User: What chemical problem does this site on the DinB-like domain-containing protein from Deinococcus pose for a 68-residue minibinder?

Target: MTTPSEPSQGTRVLVAFGETQPEMLAELHKAFGRFEEGVRGSQDHWLQAPSEGRWSPAQVAEHVLLVNENVGRLVALLLSDKALRPMERTPGHTQDGRRLAPANLEPSAGQPWEALSARWEASHAQLTGVGERLAAADLGRVAYHPFLGDLDAHDWFRMVTYHIRHHRRQLEEGQ

Starting binder: MSFKFSIEDLKLFLSKSGDKNDEDKKDKLIDIAEEEFENGIIDSEEYTLHIIIIARFFNGDSDFLEYV

Backbone model:
Amino acid sequence: MTTPSEPSQGTRVLVAFGETQPEMLAELHKAFGRFEEGVRGSQDHWLQAPSEGRWSPAQVAEHVLLVNENVGRLVALLLSDKALRPMERTPGHTQDGRRLAPANLEPSAGQPWEALSARWEASHAQLTGVGERLAAADLGRVAYHPFLGDLDAHDWFRMVTYHIRHHRRQLEEGQ
Amino acid sequence: MSFKFSIEDLKLFLSKSGDKNDEDKKDKLIDIAEEEFENGIIDSEEYTLHIIIIARFFNGDSDFLEYV
């Protein structure tokens, strides 16, 4: 008798962000709304890092936007029938207890929210669109995450919610 | 100095005062666990356990106390 494998400990946290397609979408929309509240609450110190070596609220928001845009495209690819190219499987690194962002997801020195907001709304719309298709996902199709390993479309989508929530807390810490 | 909200505290709170329909409380409990993990108060295994217990409770599952 065999038992099903437990998911890796790194992916087990994602269960909180929706088991079904409607739940995954609802969690995403809630996370977007709460992040936007954090953006509004950060405007009086938008370009000010809370301490040396940390991102300003502007940089946090830009990083989240870059992740949302990139993961939105990745989930769309996983939901498609296109061939998946082999990806470099380089594990992520931590420094001083913090995960290092990949270079292509690092923010600029900071931009006003008005410069980001159209892309933010577009990324929300793209994520909504792929979210509506999650019930049809082929969960055998995976893409590598440097800290979590191979993730299917559902777990990549849940990761967006997790990531938005994580950085929303950073916005609130700076207040 | 931060005070720790432990697995025992979480289970007690949910058992005595939890409301499965309170979505804002779900978010706040997850936020607490994330803050404790980020500040080194709990490790990744304890953090994961918090999240699983929260998810089981708010999905209406009766087994949330069984996780250790």
């Amino acid at each position: 008798m065999t038992t099903p494998s437990e998911p890796s400990q790194g992916t087990r946290v994602l269960v909180a962000f929706g088991e079904t397609q409607p739940e995954m979408l609802a969690e995403l929309h809630k996370a977007f709304g709460r992040f936007e509240e954090g953006v509004r609450g950060s405007q009086d110190h938008w370009l000010q890092a809370p301490s040396e070596g940390r991102w300003s609220p502007a940089q946090v928001a830009e990083h989240v936007l870059l992740v949302n845009e990139n993961v939105g495209r990745l989930v769309a690819l996983l939901l498609s029938d296109k061939a998946l190219r082999p990806m470099e499987r380089t594990p992520g690194h931590t420094q001083d207890g913090r995960r290092l962002a990949p270079a292509n997801l690092e923010p600029s020195a900071g931009q006003p929210w008005e410069a980001l907001s159209a892309r933010w709304e577009a990324s929300h719309a793209q994520l909504t669109g792929v979210g509506e298709r999650l019930a049809a996902a082929d969960l055998g199709r995976v893409a590598y995450h440097p800290f979590l390993g191979d993730l299917d479309a559902h777990d990549w989508f849940r990761m967006v919610t997790y990531h938005i929530r994580h950085h929303r807390r950073q916005l609130e810490e700076g207040q | 100095m931060s005070f720790k909200f432990s697995i025992e505290d979480l289970k007690l709170f949910l058992s005595k005062s939890g409301d499965k329909n309170d979505e804002d409380k779900k978010d706040k409990l997850i936020d607490i666990a994330e803050e404790e993990f980020e500040n080194g108060i709990i490790d990744s295994e304890e953090y994961t356990l918090h999240i699983i217990i929260i998810a089981r409770f708010f999905n209406g599952d009766s087994d949330f106390l069984e996780y250790v």

Reply: The binder has to cover a greasy patch while satisfying the charges around it. The target's Val13, Val15 and Ala16 lie near Arg12, Glu19 and a basic stretch that includes Arg165, Arg168 and Arg169. At the start, the binder's second helix meets that stretch with acidic side chains, and its third helix covers the patch. All structures and outcomes here are predictions, with no binding measurements behind them.

User: What does I30M do?

Reply: It scores above the starting design and is kept. In the binder's second helix, methionine rests against target Arg165, as isoleucine does. A flexible, unbranched chain may fit the arginine's hydrocarbon stem better, though the contacts don't settle this, and binder Lys26 loses its hydrogen bond to the backbone of target Ala16.

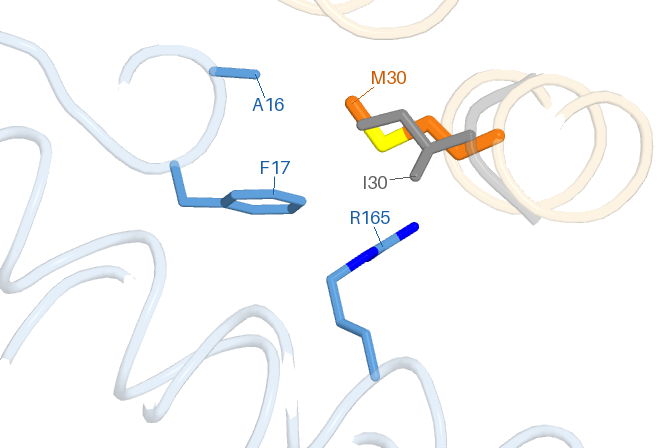
I30M near target Ala16, Phe17 and Arg165, with the old side chain gray, the new one orange and the target's residues blue. Dashes in these pictures mark polar contacts in a single prediction; the discussion ignores those that don't recur across predictions.

User: What about K26L/D27F/M30F?

Reply: This mutant scores far below the best design so far, with no reliable placement on the target. Binder Lys26 normally pairs with target Glu27, and binder Asp27 with target Arg34 and Arg165. Hydrophobic replacements cannot form those salt bridges, which may explain the drop, but the extra bulk at position 30 could also contribute.

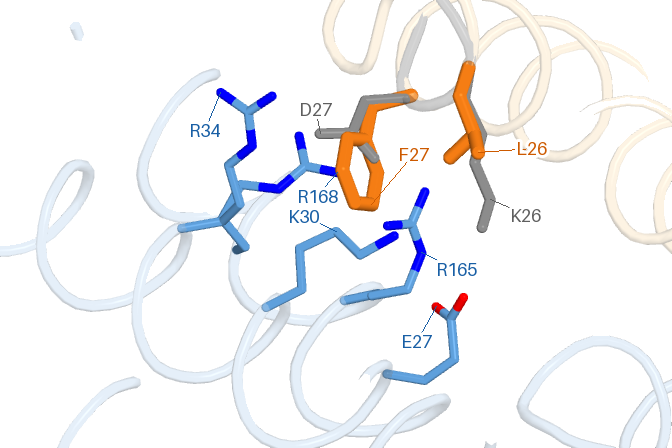
D27F and K26L laid onto the earlier pose, near target Glu27, Lys30, Arg34, Arg165 and Arg168.

User: And D27N/N59R?

Reply: The pair scores above the best design so far and is carried forward. Binder Asn27 gives up the aspartate's salt bridges but lies against target Arg34 and hydrogen-bonds to Arg165. In the third helix, binder Asn59 only grazes target Glu23, whereas arginine leans on it and forms a salt bridge with target Glu19. A long, positive side chain plausibly suits that acidic edge, although the two mutations are not tested separately.

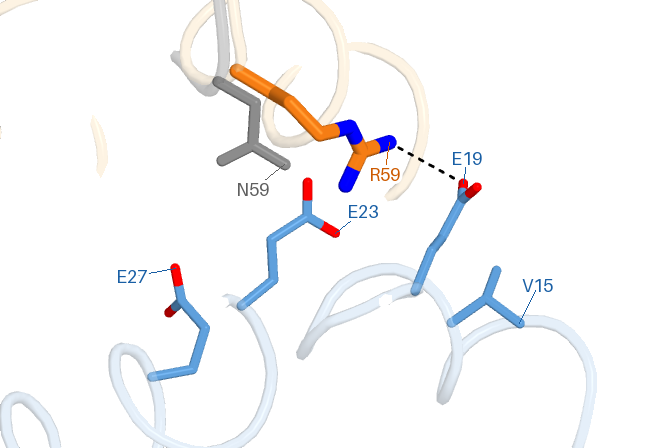
N59R beside target Val15, Glu19, Glu23 and Glu27.

User: How does E34K/S44E/L49Y/R56E fare?

Reply: It falls far below the best design so far and has no dependable bound structure. Two mutations reverse paired charges: binder Glu34 forms a salt bridge with target Arg169, and binder Arg56 with target Glu19. Repulsion at those sites is a likely cause, since binder Ser44 and Leu49 hardly reach the target, but the blame cannot be assigned to one mutation.

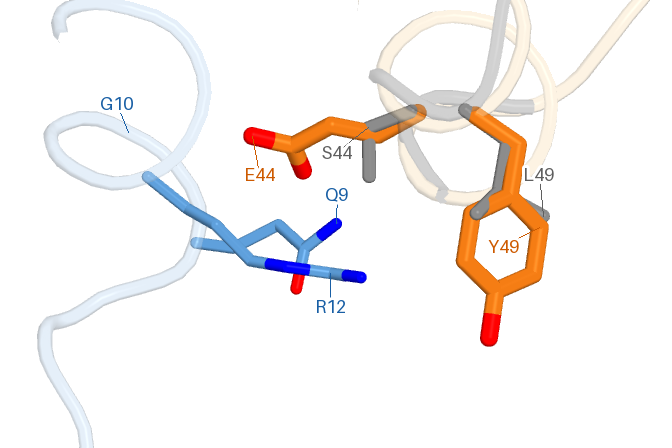
S44E and L49Y laid onto the earlier pose, near target Gln9, Gly10 and Arg12.

User: What happens with E35S?

Reply: The mutant scores about level with the best design so far and is not kept. Glutamate and serine at this second-helix position both just brush target Arg169, so the charge seems dispensable here. A salt bridge appears between binder Glu45 and target Arg12 without a net benefit.

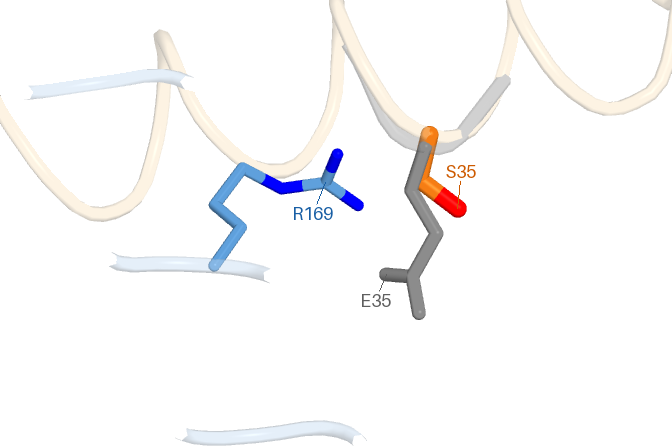
E35S next to target Arg169.

User: How about K26R/D31E?

Reply: It scores far below the best design so far, and its position on the target is uncertain. Binder Lys26 pairs with target Glu27 while sitting near the like-charged Lys30. Binder Asp31 bridges target Arg34 and Arg168 and touches Arg169. Both mutations preserve charge but enlarge the side chain, suggesting that reach or shape matters at one or both positions.

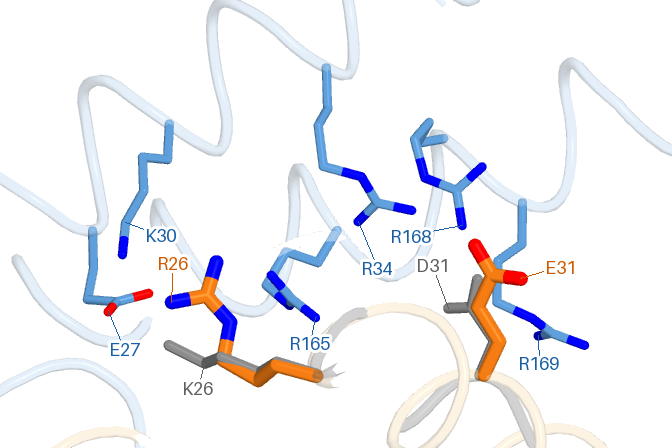
D31E and K26R laid onto the earlier pose, near target Glu27, Lys30, Arg34, Arg165, Arg168 and Arg169.

User: What comes of Y47F/I51M/V68N?

Reply: These score above the best design so far, and all three are kept. In the third helix, binder Tyr47 only skims target Val13 and Tyr162, while phenylalanine, lacking the hydroxyl, settles against both. Binder Met51 retains isoleucine's contact with target Val13 and also reaches Phe17. Position 68, at the binder's tail, makes no lasting contact either way. Fuller coverage of the hydrophobic patch is the likely explanation, though no mutation is isolated.

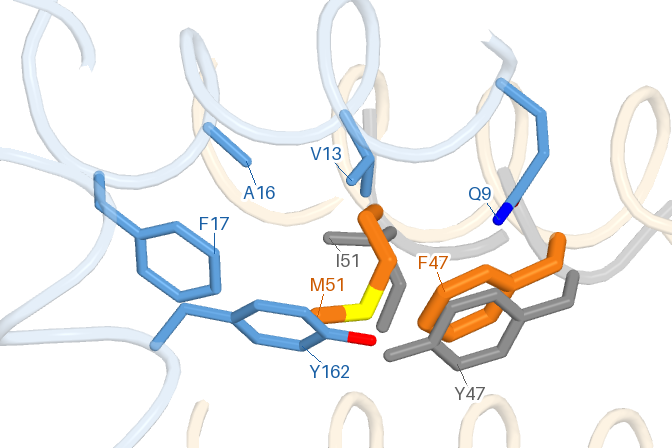
I51M and Y47F among target Gln9, Val13, Ala16, Phe17 and Tyr162.

User: And L49A?

Reply: The score is essentially unchanged, so the best design so far stands. This third-helix position makes no stable contact with the target as either leucine or alanine, so trimming it probably costs the interface nothing.

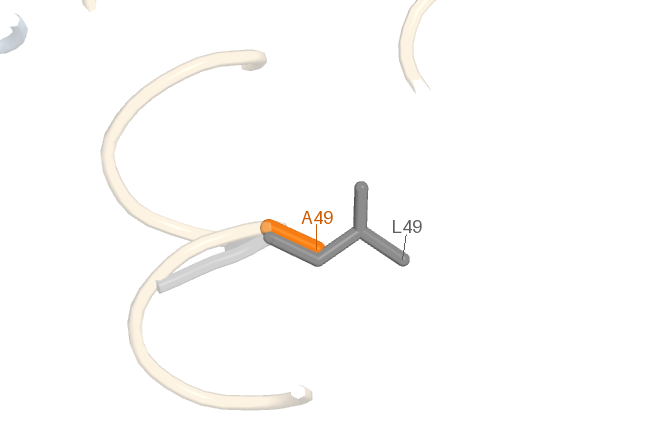
L49A, with no target residue close enough to be drawn.

User: What does N27W/E34H/M51I do?

Reply: It scores far below the best design so far. Binder Trp27 spreads over target Arg34, Arg165 and Arg168 but lacks asparagine's hydrogen bond to Arg165. Binder His34 touches target Tyr162 and Arg169, without glutamate's salt bridge to Arg169 or hydrogen bond to His166. Binder Ile51 no longer reaches target Phe17. The added ring contacts apparently cannot make up for these combined losses.

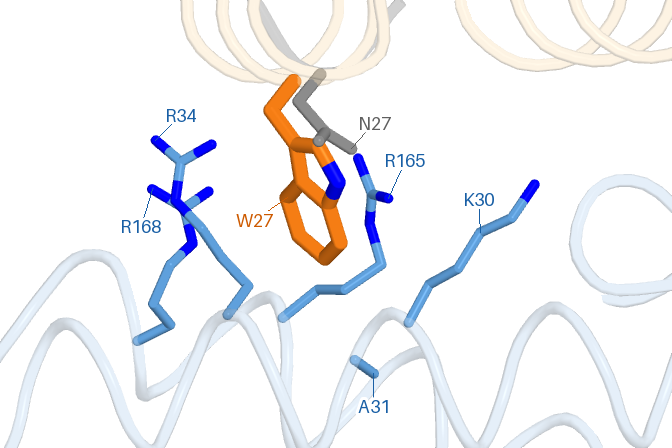
N27W near target Lys30, Ala31, Arg34, Arg165 and Arg168.

User: What about K25L?

Reply: It scores about the same as the best design so far and is set aside. Although position 25 belongs to the binder's second helix, neither lysine nor leucine there engages the target consistently, which probably explains the indifference.

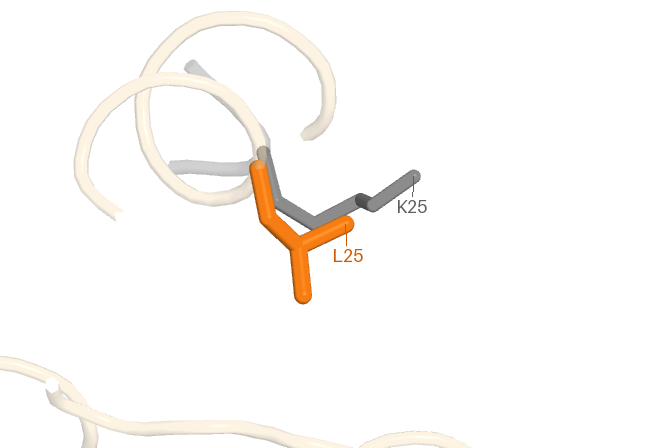
K25L, with no target residue within drawing range.

User: How does S44D fare?

Reply: This mutant roughly ties with the best design so far and is not adopted. Binder Ser44 scarcely meets target Gln9, whereas aspartate forms a salt bridge with target Arg12. Meanwhile, binder Tyr67 loses its hydrogen bond to that same arginine, and binder Glu34 trades its bond to target His166 for a salt bridge with Arg165. The gains and losses may simply cancel.

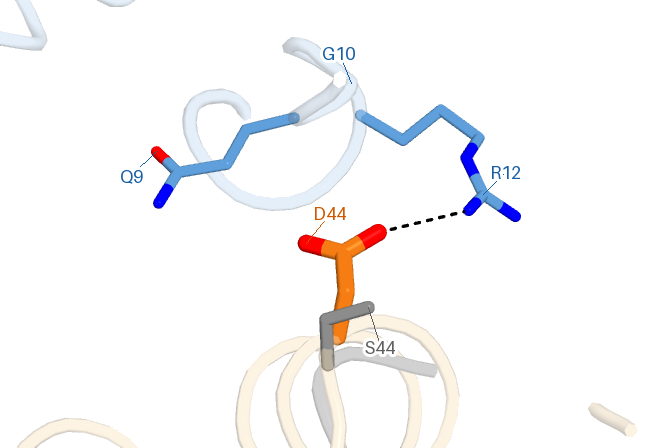
S44D beside target Gln9, Gly10 and Arg12.

User: And E34I/E35D?

Reply: The pair scores far below the best design so far, and the binder shifts on the target. Binder Ile34 lies against target Phe17, Tyr162 and His166, giving up glutamate's hydrogen bond to His166 and salt bridge to Arg169. Binder Asp35 takes over the pairing with target Arg169, but binder Asn27 loses contact with target Arg34. An acid one position along seems a poor substitute for Glu34, though the two effects cannot be separated.

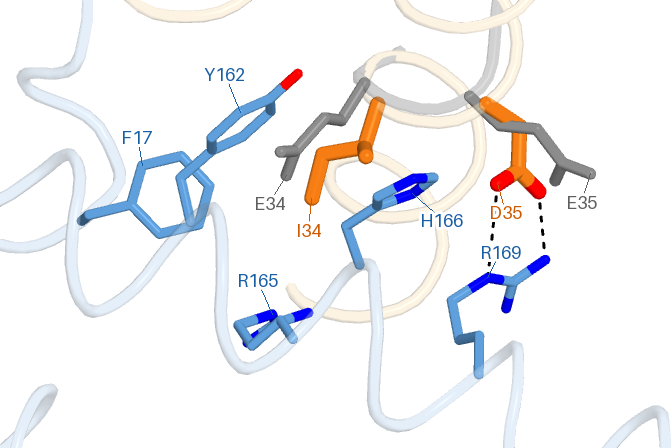
E34I and E35D, with the old binder laid onto the new pose, near target Phe17, Tyr162, Arg165, His166 and Arg169.

User: What happens with E23A/S44Q/L49A/Y67V?

Reply: This mutant scores above the best design so far and replaces it. Binder Glu23 pairs with target Lys30 but also sits near target Glu27. Alanine removes both the attraction and the repulsion, and its backbone hydrogen-bonds to target Arg34. Binder Gln44 rests on target Gly10, Ala49 stays clear of the target, and Val67 gives up tyrosine's bond to target Arg12.

Nearby, binder Asn27 gains a hydrogen bond to target Arg168, and binder Asp31 swaps its salt bridge with target Arg34 for one with Arg169. The second helix may be better seated. L49A alone makes little difference, so the gain probably involves the other mutations.

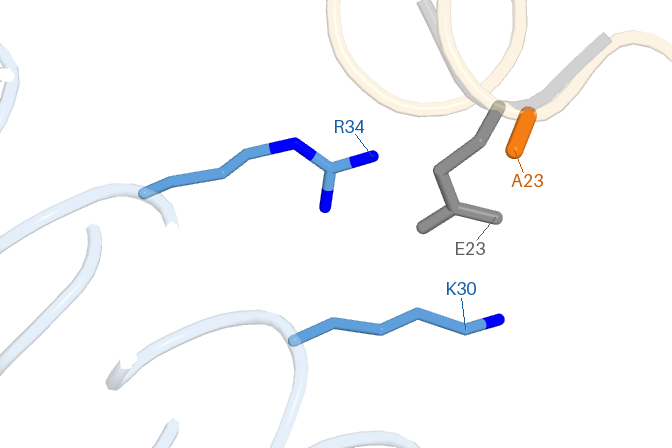
E23A near target Lys30 and Arg34.

User: What about F47S?

Reply: It scores below the best design so far and is dropped. Binder Ser47 hydrogen-bonds to target Gln9 but cannot cover Val13 and Tyr162 as phenylalanine does, and binder Met51 loses touch with target Phe17. A small polar side chain probably leaves this patch underfilled.

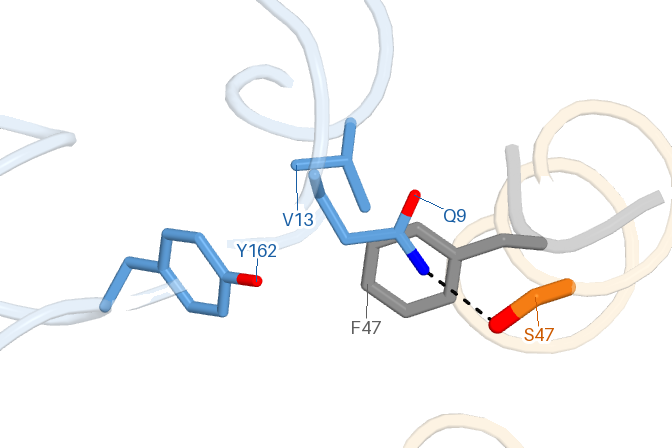
F47S near target Gln9, Val13 and Tyr162.

User: And F47M?

Reply: Methionine also scores below the best design so far, so Phe47 stays. It is hydrophobic but makes only glancing contact with target Val13 and Tyr162. As with serine, binder Asn27 loses its bond to target Arg168, and binder Asp31 its salt bridge to target Arg169. The broad, rigid ring seems to supply a fit that hydrophobicity alone does not.

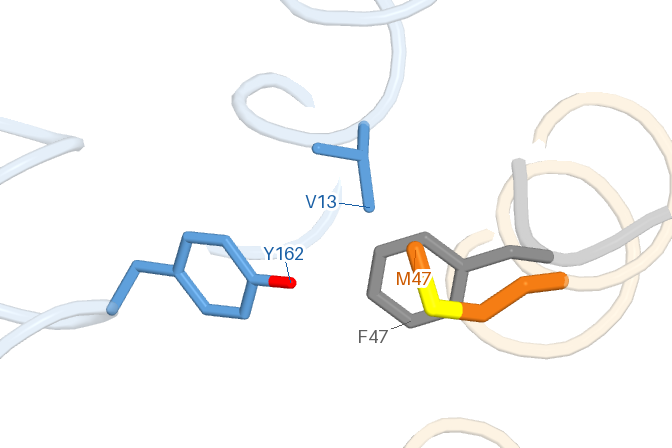
F47M beside target Val13 and Tyr162.

User: Which design is best overall?

Reply: The one combining I30M, D27N/N59R, Y47F/I51M/V68N and E23A/S44Q/L49A/Y67V. It scores far above the start, and its interface is predicted with confidence.

Final binder: MSFKFSIEDLKLFLSKSGDKNDADKKNKLMDIAEEEFENGIIDQEEFTAHMIIIARFFRGDSDFLEVN

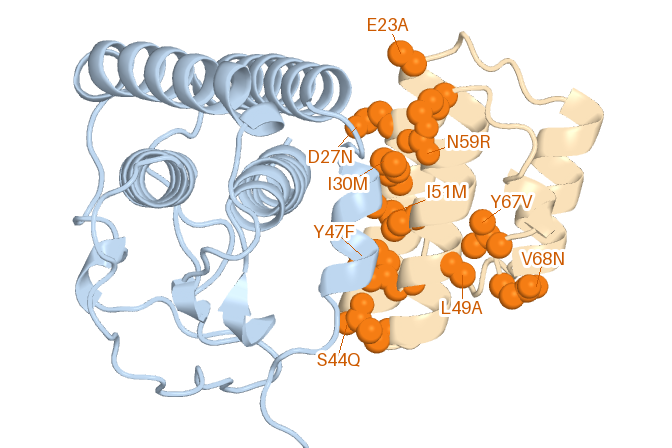
The whole final complex, with the target pale blue, the binder pale orange and the side chains that differ from the start as orange spheres.

User: What does this target want from a binder?

Reply: The predictions favor a second helix that meets the target's arginines with well-placed polar groups. Binder Asn27 hydrogen-bonds to target Arg165 and Arg168, the short acid Asp31 pairs with those two and Arg169, and Glu34 pairs with Arg165 and Arg169. Binder Met30 lies along target Arg165, while binder Lys26 pairs with target Glu27.

On the third helix, they favor phenylalanine at 47 against target Val13 and Tyr162, and a long hydrophobic side chain at 51 reaching target Phe17. Binder Thr48, Ile52 and Ala55 cover the stretch from target Arg12 to Ala16, and binder Arg56 and Arg59 complement the acidic edge around target Glu19. Binder positions 25, 35 and 49 tolerate the substitutions tried.

The clearest thing to avoid is replacing binder Phe47 with a small polar or flexible side chain. Mutants that remove the acid at 34, put a large ring at 27, reverse the charge at 56 or enlarge 26 and 31 together also score poorly, though those warnings all come from combined mutations.